# Minibinder design against a ribonuclease P protein

The target was the ribonuclease P protein component from Candidatus Berkelbacteria.

Target sequence: MLAKNNRLRDKKTISYIFKNGKRTNGSFFSLIYLPANENNFKAVFLIAKKVSKKATRRNRIRRLLSEAVRLIQKEKNLPKINLVVRVLFDPKEVKLDNIKKDFEKCFEKLS

Starting binder: DELAELIEELGELLEEALERAEEIDDDELLEEYYDAIADGFDAKVIYENFIRNPSAFSDDEDDDEIREYIRSELNEAINALREVLSQ

Co-folded model of the target and the binder:
Amino acid sequence: MLAKNNRLRDKKTISYIFKNGKRTNGSFFSLIYLPANENNFKAVFLIAKKVSKKATRRNRIRRLLSEAVRLIQKEKNLPKINLVVRVLFDPKEVKLDNIKKDFEKCFEKLS
Amino acid sequence: DELAELIEELGELLEEALERAEEIDDDELLEEYYDAIADGFDAKVIYENFIRNPSAFSDDEDDDEIREYIRSELNEAINALREVLSQ
């Protein structure tokens, strides 16, 4: 799980991102984002049932994404954005390091 | 034209879905709403890119084929939104 101050929970902010956010793609997810007013990184991970009918699998994917972001945070500052991560399909046997590199590549495109 | 009617309906459904999502406490239902909403805005972007720059779509393809593709994307998004709103 992301740290509490890095979790995007405010529904009005999430709705605003859907309406106005910039879009880019990773290997199995899409990113929709806007600059954060609070000068910090916040994210929400969305994994709908079309990705997997198994709640345990969706929760595992959510944890892998969260851990990948945490690993980046240990090495460098996260971008100051409000981020929606939408998982598009089940990545199956994807490894944590590959997710981390995928996020890093996406984050480089933001600047 | 037909695409303009579909984009107007899509806009109305998106507004309704966003309003209802504000009141949803069930995280799983909220994720289904957001998934349909995301599809809706993606379809809207496809339509808007076509209107803004039709030449980007029509290099080697017939206008009828491009319009059919956009109509399909709009209808799929509309159907997804109607499904979550029926819950």

Nothing was tested at the bench, so all structures and binding effects here are computed predictions.

## Phe41 to Ala

Replacing Phe41 with Ala, in the binder's second helix, sent computed binding sharply down. The ring had rested against the target's Phe18 and Lys19, whereas Ala only grazed Phe18 and Arg23. Backbone hydrogen bonds from binder Ala21 and Glu22 to target Lys11 also disappeared. A methyl group was probably too small to cover this nonpolar surface. The starting design remained the reference, the best so far and the basis for further replacements.

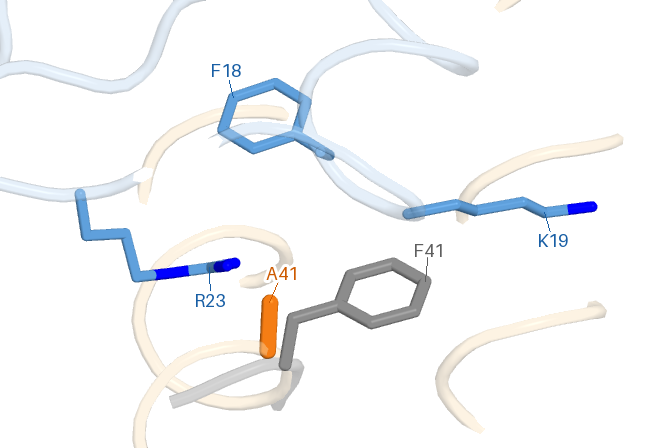
Phe41 to Ala, with the old side chain in gray, the new one in orange, and target Phe18, Lys19 and Arg23 in blue. Each close-up shows one of several predicted models, with close polar atoms joined by dashes; some don't hold up in repeat predictions, and the text doesn't count them.

## Glu28 to Leu and Tyr34 to Ile

This candidate, with two replacements in the second helix, ranked far worse and adopted a different pose. Glu28 had formed salt bridges with target Lys49 and Arg58, while Leu found no lasting partner. Tyr34 had packed against target Ile14, Phe18 and Leu46, but Ile merely brushed Val44, Phe45, Leu46 and Arg62. Either lost charge pairing or lost aromatic packing could have been responsible, and neither replacement was kept.

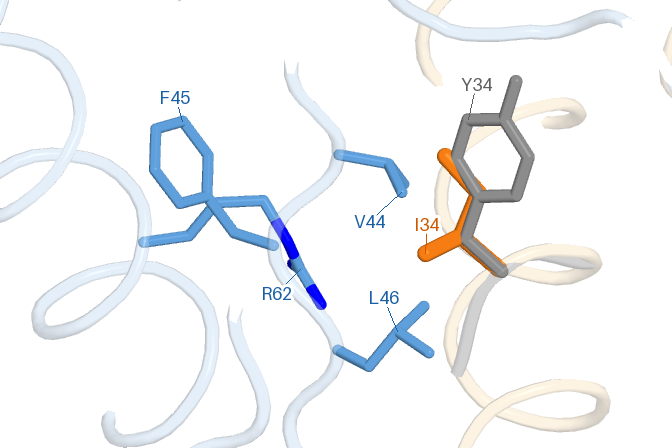
Tyr34 to Ile near target Val44, Phe45, Leu46 and Arg62, with the old binder overlaid on the new pose.

## Ala38 to Phe

The predicted effect of Ala38 to Phe was positive. From the second helix, Ala had reached only target Phe18 and Arg86. Phe retained those contacts and extended to Ser30, Ile32 and Val84 on the target's strands, suggesting that it filled a largely nonpolar space that Ala had left open.

Binder Val45 also came to rest on target Arg23. On the other hand, binder Ala21 lost its backbone hydrogen bond to Lys11, and binder Asp35 lost its packing on Lys50 and its backbone hydrogen bond to Arg86. This candidate became the reference.

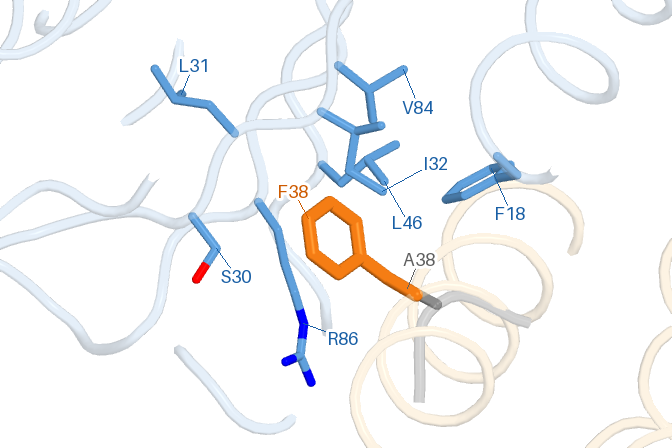
Ala38 to Phe among target Phe18, Ser30, Leu31, Ile32, Leu46, Val84 and Arg86.

## Glu22 to Met

Computed binding went up when Glu22, in the first helix, became Met. In the reference, Glu had only skimmed target Lys11, Lys12 and Ser15. Met packed against both lysines and made a backbone hydrogen bond to Lys11, and binder Ala21 recovered its own bond to that residue. Binder Asp39 exchanged a salt bridge with target Lys50 for packing on Arg86.

Removing an acid beside lysines may seem odd, but this Glu had not been forming a salt bridge. The flexible, nonpolar Met probably suited the lysines' hydrocarbon stems better. It joined Phe38 in the new reference.

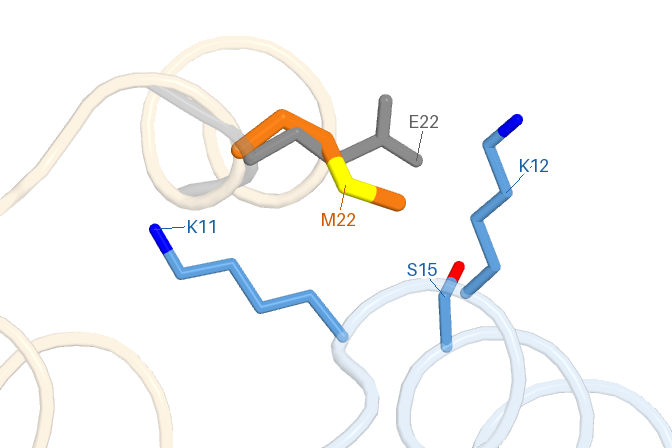
Glu22 to Met beside target Lys11, Lys12 and Ser15.

## Phe38 to Leu and Phe41 to Trp

Together, Phe38 to Leu and Phe41 to Trp were computed to be strongly unfavorable. Leu still touched target Phe18, Ile32 and Arg86 but fell short of Ser30, Leu31 and Val84. Trp had the same partners as the ring it replaced, Phe18 and Lys19. Binder Leu18 came away from target Ser15 and Lys19, although binder Asp35 and Asp42 gained polar contacts with Arg86.

An underfilled space at 38, a bulkier ring at 41, or both might explain the result. The reference kept both phenylalanines.

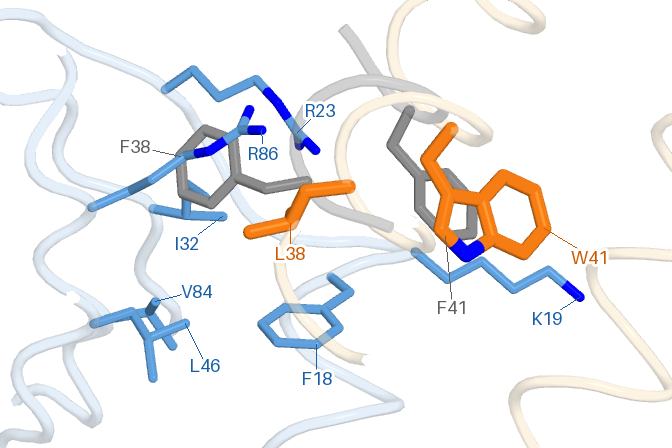
Phe38 to Leu and Phe41 to Trp, with target Phe18, Lys19, Arg23, Ile32, Leu46, Val84 and Arg86.

## Tyr34 to Val

With Tyr34 to Val as its only replacement, this candidate ranked far worse. Its placement on the target was too uncertain for new contacts to be described. Tyr had spanned target Ile14, Phe18 and Leu46, and a short, branched side chain presumably could not do the same. Changing this position was therefore costly even with binder Glu28 intact, and Tyr stayed.

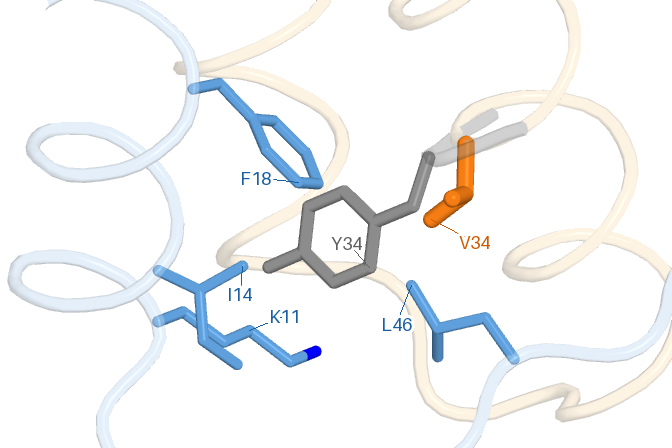
Tyr34 to Val, shown with target Lys11, Ile14, Phe18 and Leu46.

## Ile46 to Leu

Changing the binder's Ile46 to Leu left computed binding about the same. Although this position lay on the second helix, neither side chain stayed in contact with the target. Such a conservative swap had little to alter, and it was not carried forward.

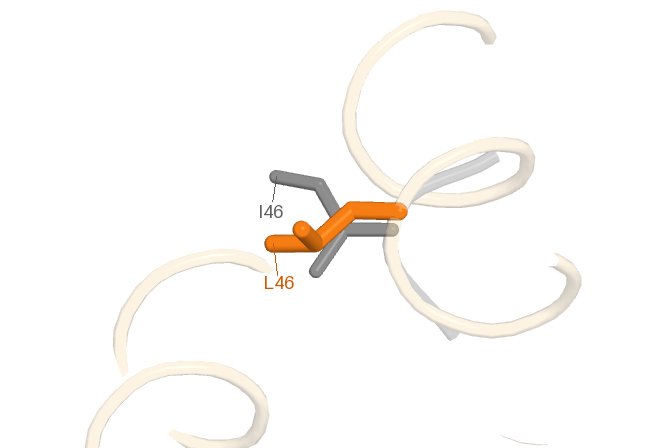
Ile46 to Leu, with no target residue near enough to draw.

## Asp42 to Thr and Val45 to His

This pair of replacements in the second helix ranked better than the reference. Asp42 had made a salt bridge with target Arg23, while Thr both hydrogen-bonded to that arginine and packed against it. His45 lay against Arg23, as Val had. Binder Phe38 also gained contact with target Leu46.

Arginine offers a flat face and a hydrocarbon stem as well as a charge, so a small hydroxyl-bearing residue and a ring may have fitted it more closely. Their separate contributions were unknown, and both entered the new reference.

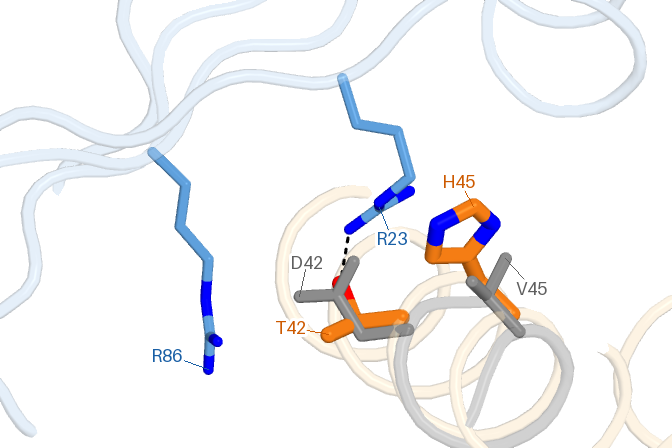
Asp42 to Thr and Val45 to His, with target Arg23 and Arg86.

## Asp35 to Val and Ser72 to Asn

The combined predicted effect of Asp35 to Val and Ser72 to Asn was neutral. Val kept Asp's contact with target Ala48 but lost the salt bridges to Lys50 and Arg86. Binder Glu32 gave up its packing on Ala48 and Lys49 and its hydrogen bond to the Lys49 backbone, forming a salt bridge with Lys49 instead. Position 72, in the fourth helix, was clear of the target throughout.

Exposed salt bridges compete with water, which may be why these were expendable, though the new one could also have compensated. The reference was unchanged.

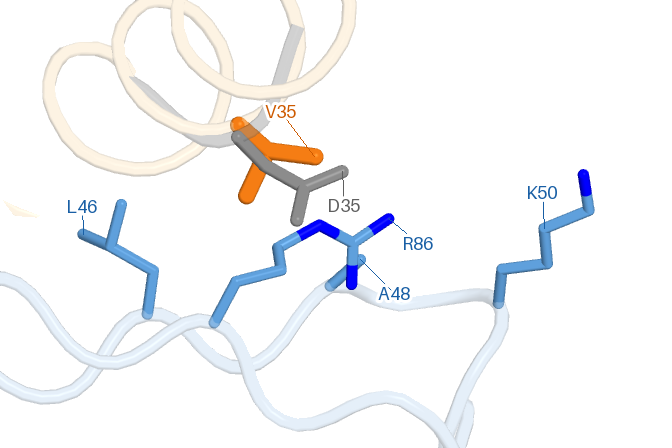
Asp35 to Val near target Leu46, Ala48, Lys50 and Arg86.

## Tyr34 to Ser and His45 to Phe

Computed binding went down steeply with Tyr34 to Ser and His45 to Phe. No reliable pose emerged, leaving the new contacts unknown. Tyr had covered target Ile14, Phe18 and Leu46, and His had rested on Arg23. Given the earlier Val result, shrinking Tyr34 was the likelier cause, but Phe45 could not be judged separately. Both were discarded.

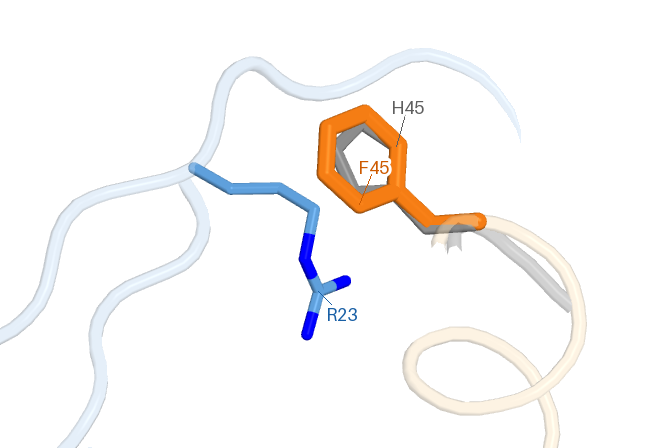
His45 to Phe beside target Arg23, with the variant overlaid on the earlier design's pose.

## Glu31 to Arg and Phe41 to Leu

Replacing Glu31 with Arg and Phe41 with Leu was computed to be unfavorable. Glu31, in the second helix, had packed on target Leu46 and Ile47, hydrogen-bonded to the Ile47 backbone and paired with Arg62. Arg lost these interactions and instead lay against Arg62, bringing like charges together. Leu41 kept target Phe18 but no longer reached Lys19.

Binder Leu18 picked up target Phe18, while binder Glu28 let go of Lys49 and Ala21 lost its bond to Lys11. Repulsion and reduced packing were both plausible causes, and the reference stood.

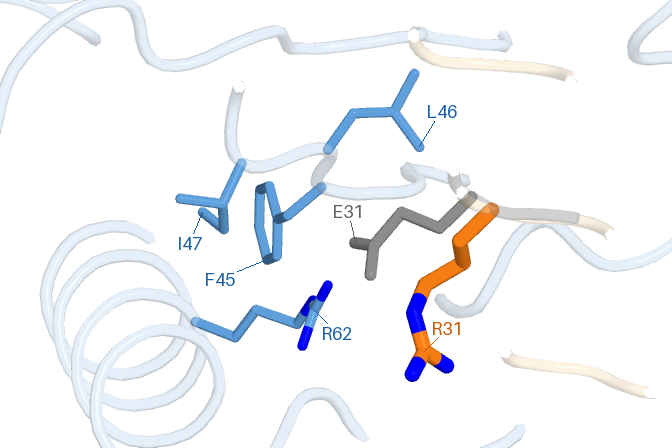
Glu31 to Arg near target Phe45, Leu46, Ile47 and Arg62.

## Ile7 to Tyr

The Ile7 to Tyr candidate ranked about level with the reference. Neither residue at this first-helix position made a lasting contact with the target, so the added ring had no partner there. Ile was retained.

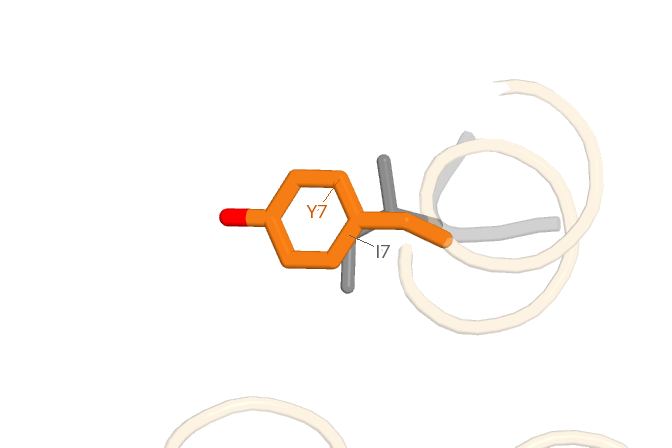
Ile7 to Tyr, with no target residue close enough to show.

## Leu74 to Gln

Leu74 to Gln had essentially no predicted effect. This fourth-helix position was off the interface with either side chain. A polar residue here might matter for the binder's own stability, which this result did not settle. The replacement was not kept.

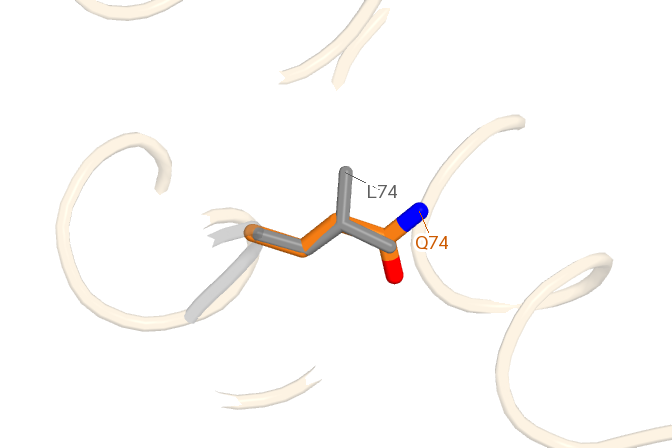
Leu74 to Gln, with no target residue within drawing range.

## Ile24 to Trp and Leu30 to Gln

The predicted effect of Ile24 to Trp with Leu30 to Gln was strongly negative. Position 24, in the loop after the first helix, kept its backbone hydrogen bond to target Lys11. Leu30, in the second helix, had packed against that lysine, but Gln hardly touched it.

Binder Ala21 lost its bond to Lys11, Asp35 its packing on Arg86, and Phe38 its contact with Leu46, while binder Glu15 gained a salt bridge with target Lys19. A polar residue at 30 or a bulky ring in the loop may have disturbed the fit around Lys11. Neither was adopted.

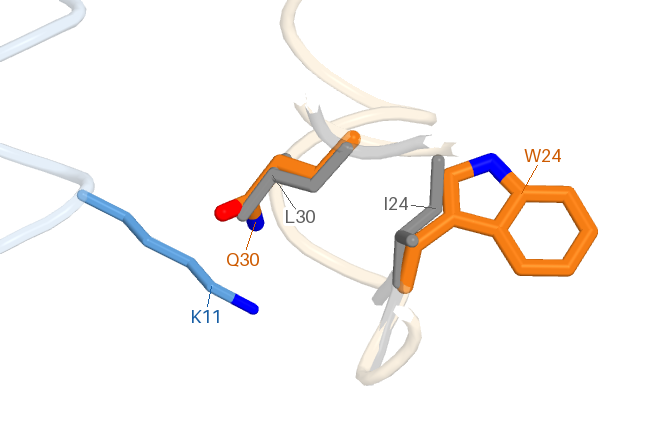
Ile24 to Trp and Leu30 to Gln around target Lys11.

## Leu18 to Ile and Leu30 to Lys

Combining Leu18 to Ile with Leu30 to Lys gave a candidate that ranked much worse. The binder's Leu18, in the first helix, had packed against target Ser15 and Lys19, which Ile only grazed. Lys30 still touched target Lys11 but placed a positive charge beside it, and binder Ala21 again lost its hydrogen bond there. Altered shape, repulsion or both could have contributed, so the cause stayed open. The reference kept both leucines.

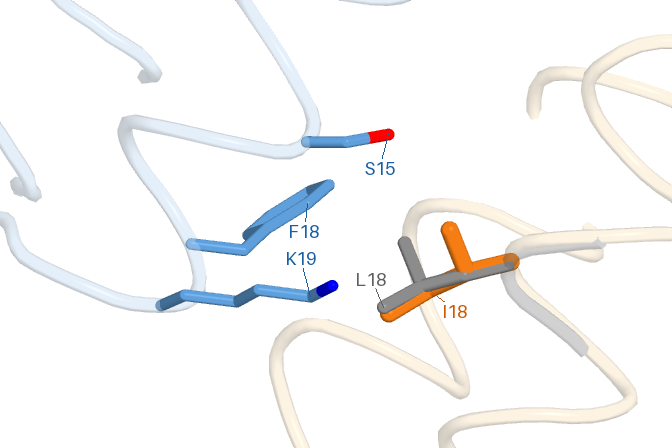
Leu18 to Ile beside target Ser15, Phe18 and Lys19.

## Leu18 to Tyr

On its own, Leu18 to Tyr drove computed binding far down. Tyr retained contact with target Lys19 but lost Ser15, and binder Phe41 gained a backbone hydrogen bond to Arg23. These modest contact changes did not fully explain so large a drop. Since Ile had also pulled away from Ser15, the site may have depended on leucine's particular shape. Leu remained.

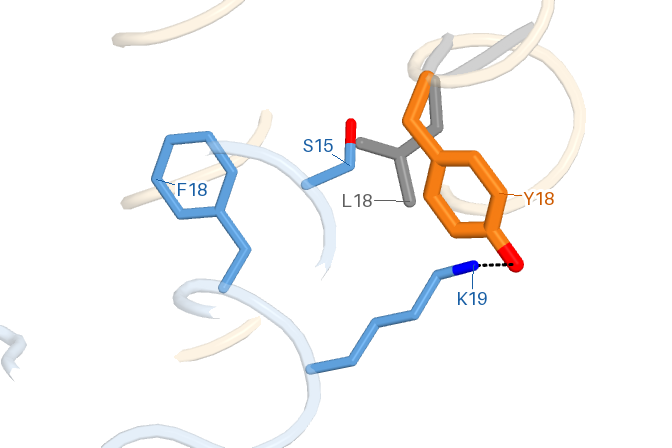
Leu18 to Tyr, shown with target Ser15, Phe18 and Lys19.

## Asp39 to Met

Asp39 to Met was computed to be roughly neutral. From the second helix, Asp had both packed on target Arg86 and formed a salt bridge with it, while Met kept only the packing. The charge seemed dispensable, perhaps because binder Asp35 also paired with Arg86 in the reference. Met was not carried forward.

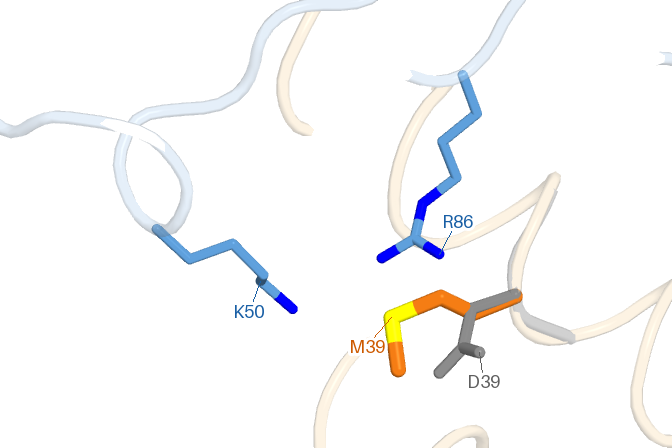
Asp39 to Met near target Lys50 and Arg86.

## Ser72 to Asn

Tried alone, Ser72 to Asn ranked about the same as the reference. Neither small polar side chain engaged the target from the fourth helix, and Ser stayed. This also suggested that Asn had not masked an effect of Asp35 to Val in the earlier pair.

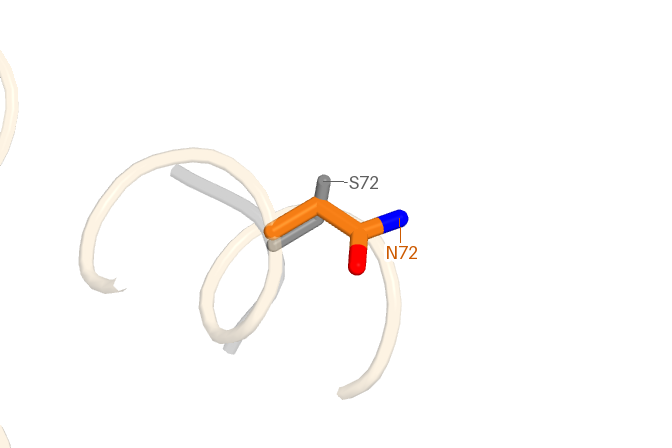
Ser72 to Asn, with no target residue near enough to appear.

## The final design

The best design overall carried Glu22 to Met, Ala38 to Phe, Asp42 to Thr and Val45 to His. It ranked far better than the start, and its interface was predicted with confidence.

Final sequence: DELAELIEELGELLEEALERAMEIDDDELLEEYYDAIFDGFTAKHIYENFIRNPSAFSDDEDDDEIREYIRSELNEAINALREVLSQ

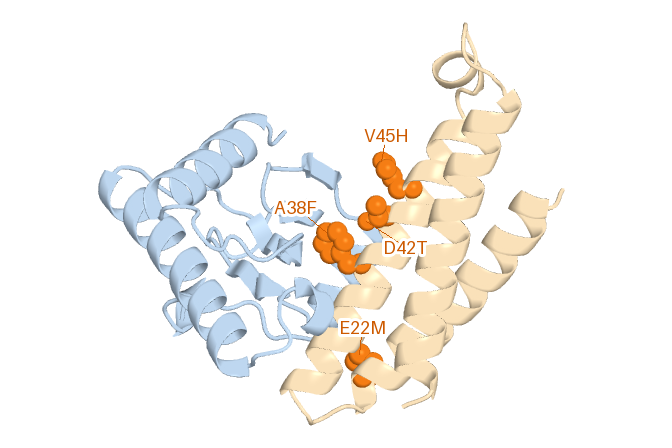
The whole final complex, with the target in pale blue, the binder in pale orange, and side chains that differ from the start as orange spheres.

## What this target wants from a binder

The predictions favored an aromatic core on the binder's second helix, gathered around target Phe18. Tyr34 covered Ile14 and Leu46, Phe38 reached across the strands, and Phe41 extended to Lys19, with binder Ile37 also resting on Phe18. Every candidate that shrank one of these rings ranked worse.

Around that core, the predictions favored packing against the target's basic side chains: binder Leu18 on Lys19 and neighboring Ser15, Met22 and Leu30 on Lys11, and the Thr42 and His45 pair on Arg23. The binder's backbone at 21, 22 and 24 also held Lys11 through hydrogen bonds.

Acids at binder positions 28 and 31, facing target Lys49, Arg58 and Arg62, looked worth keeping, though neither was changed alone. Those at 35 and 39 were each replaceable. The predictions argued against reshaping Leu18 and, less directly, against positive charges at 30 or 31. Replacements away from the interface, at binder positions 7, 46, 72 and 74, offered no computed gain.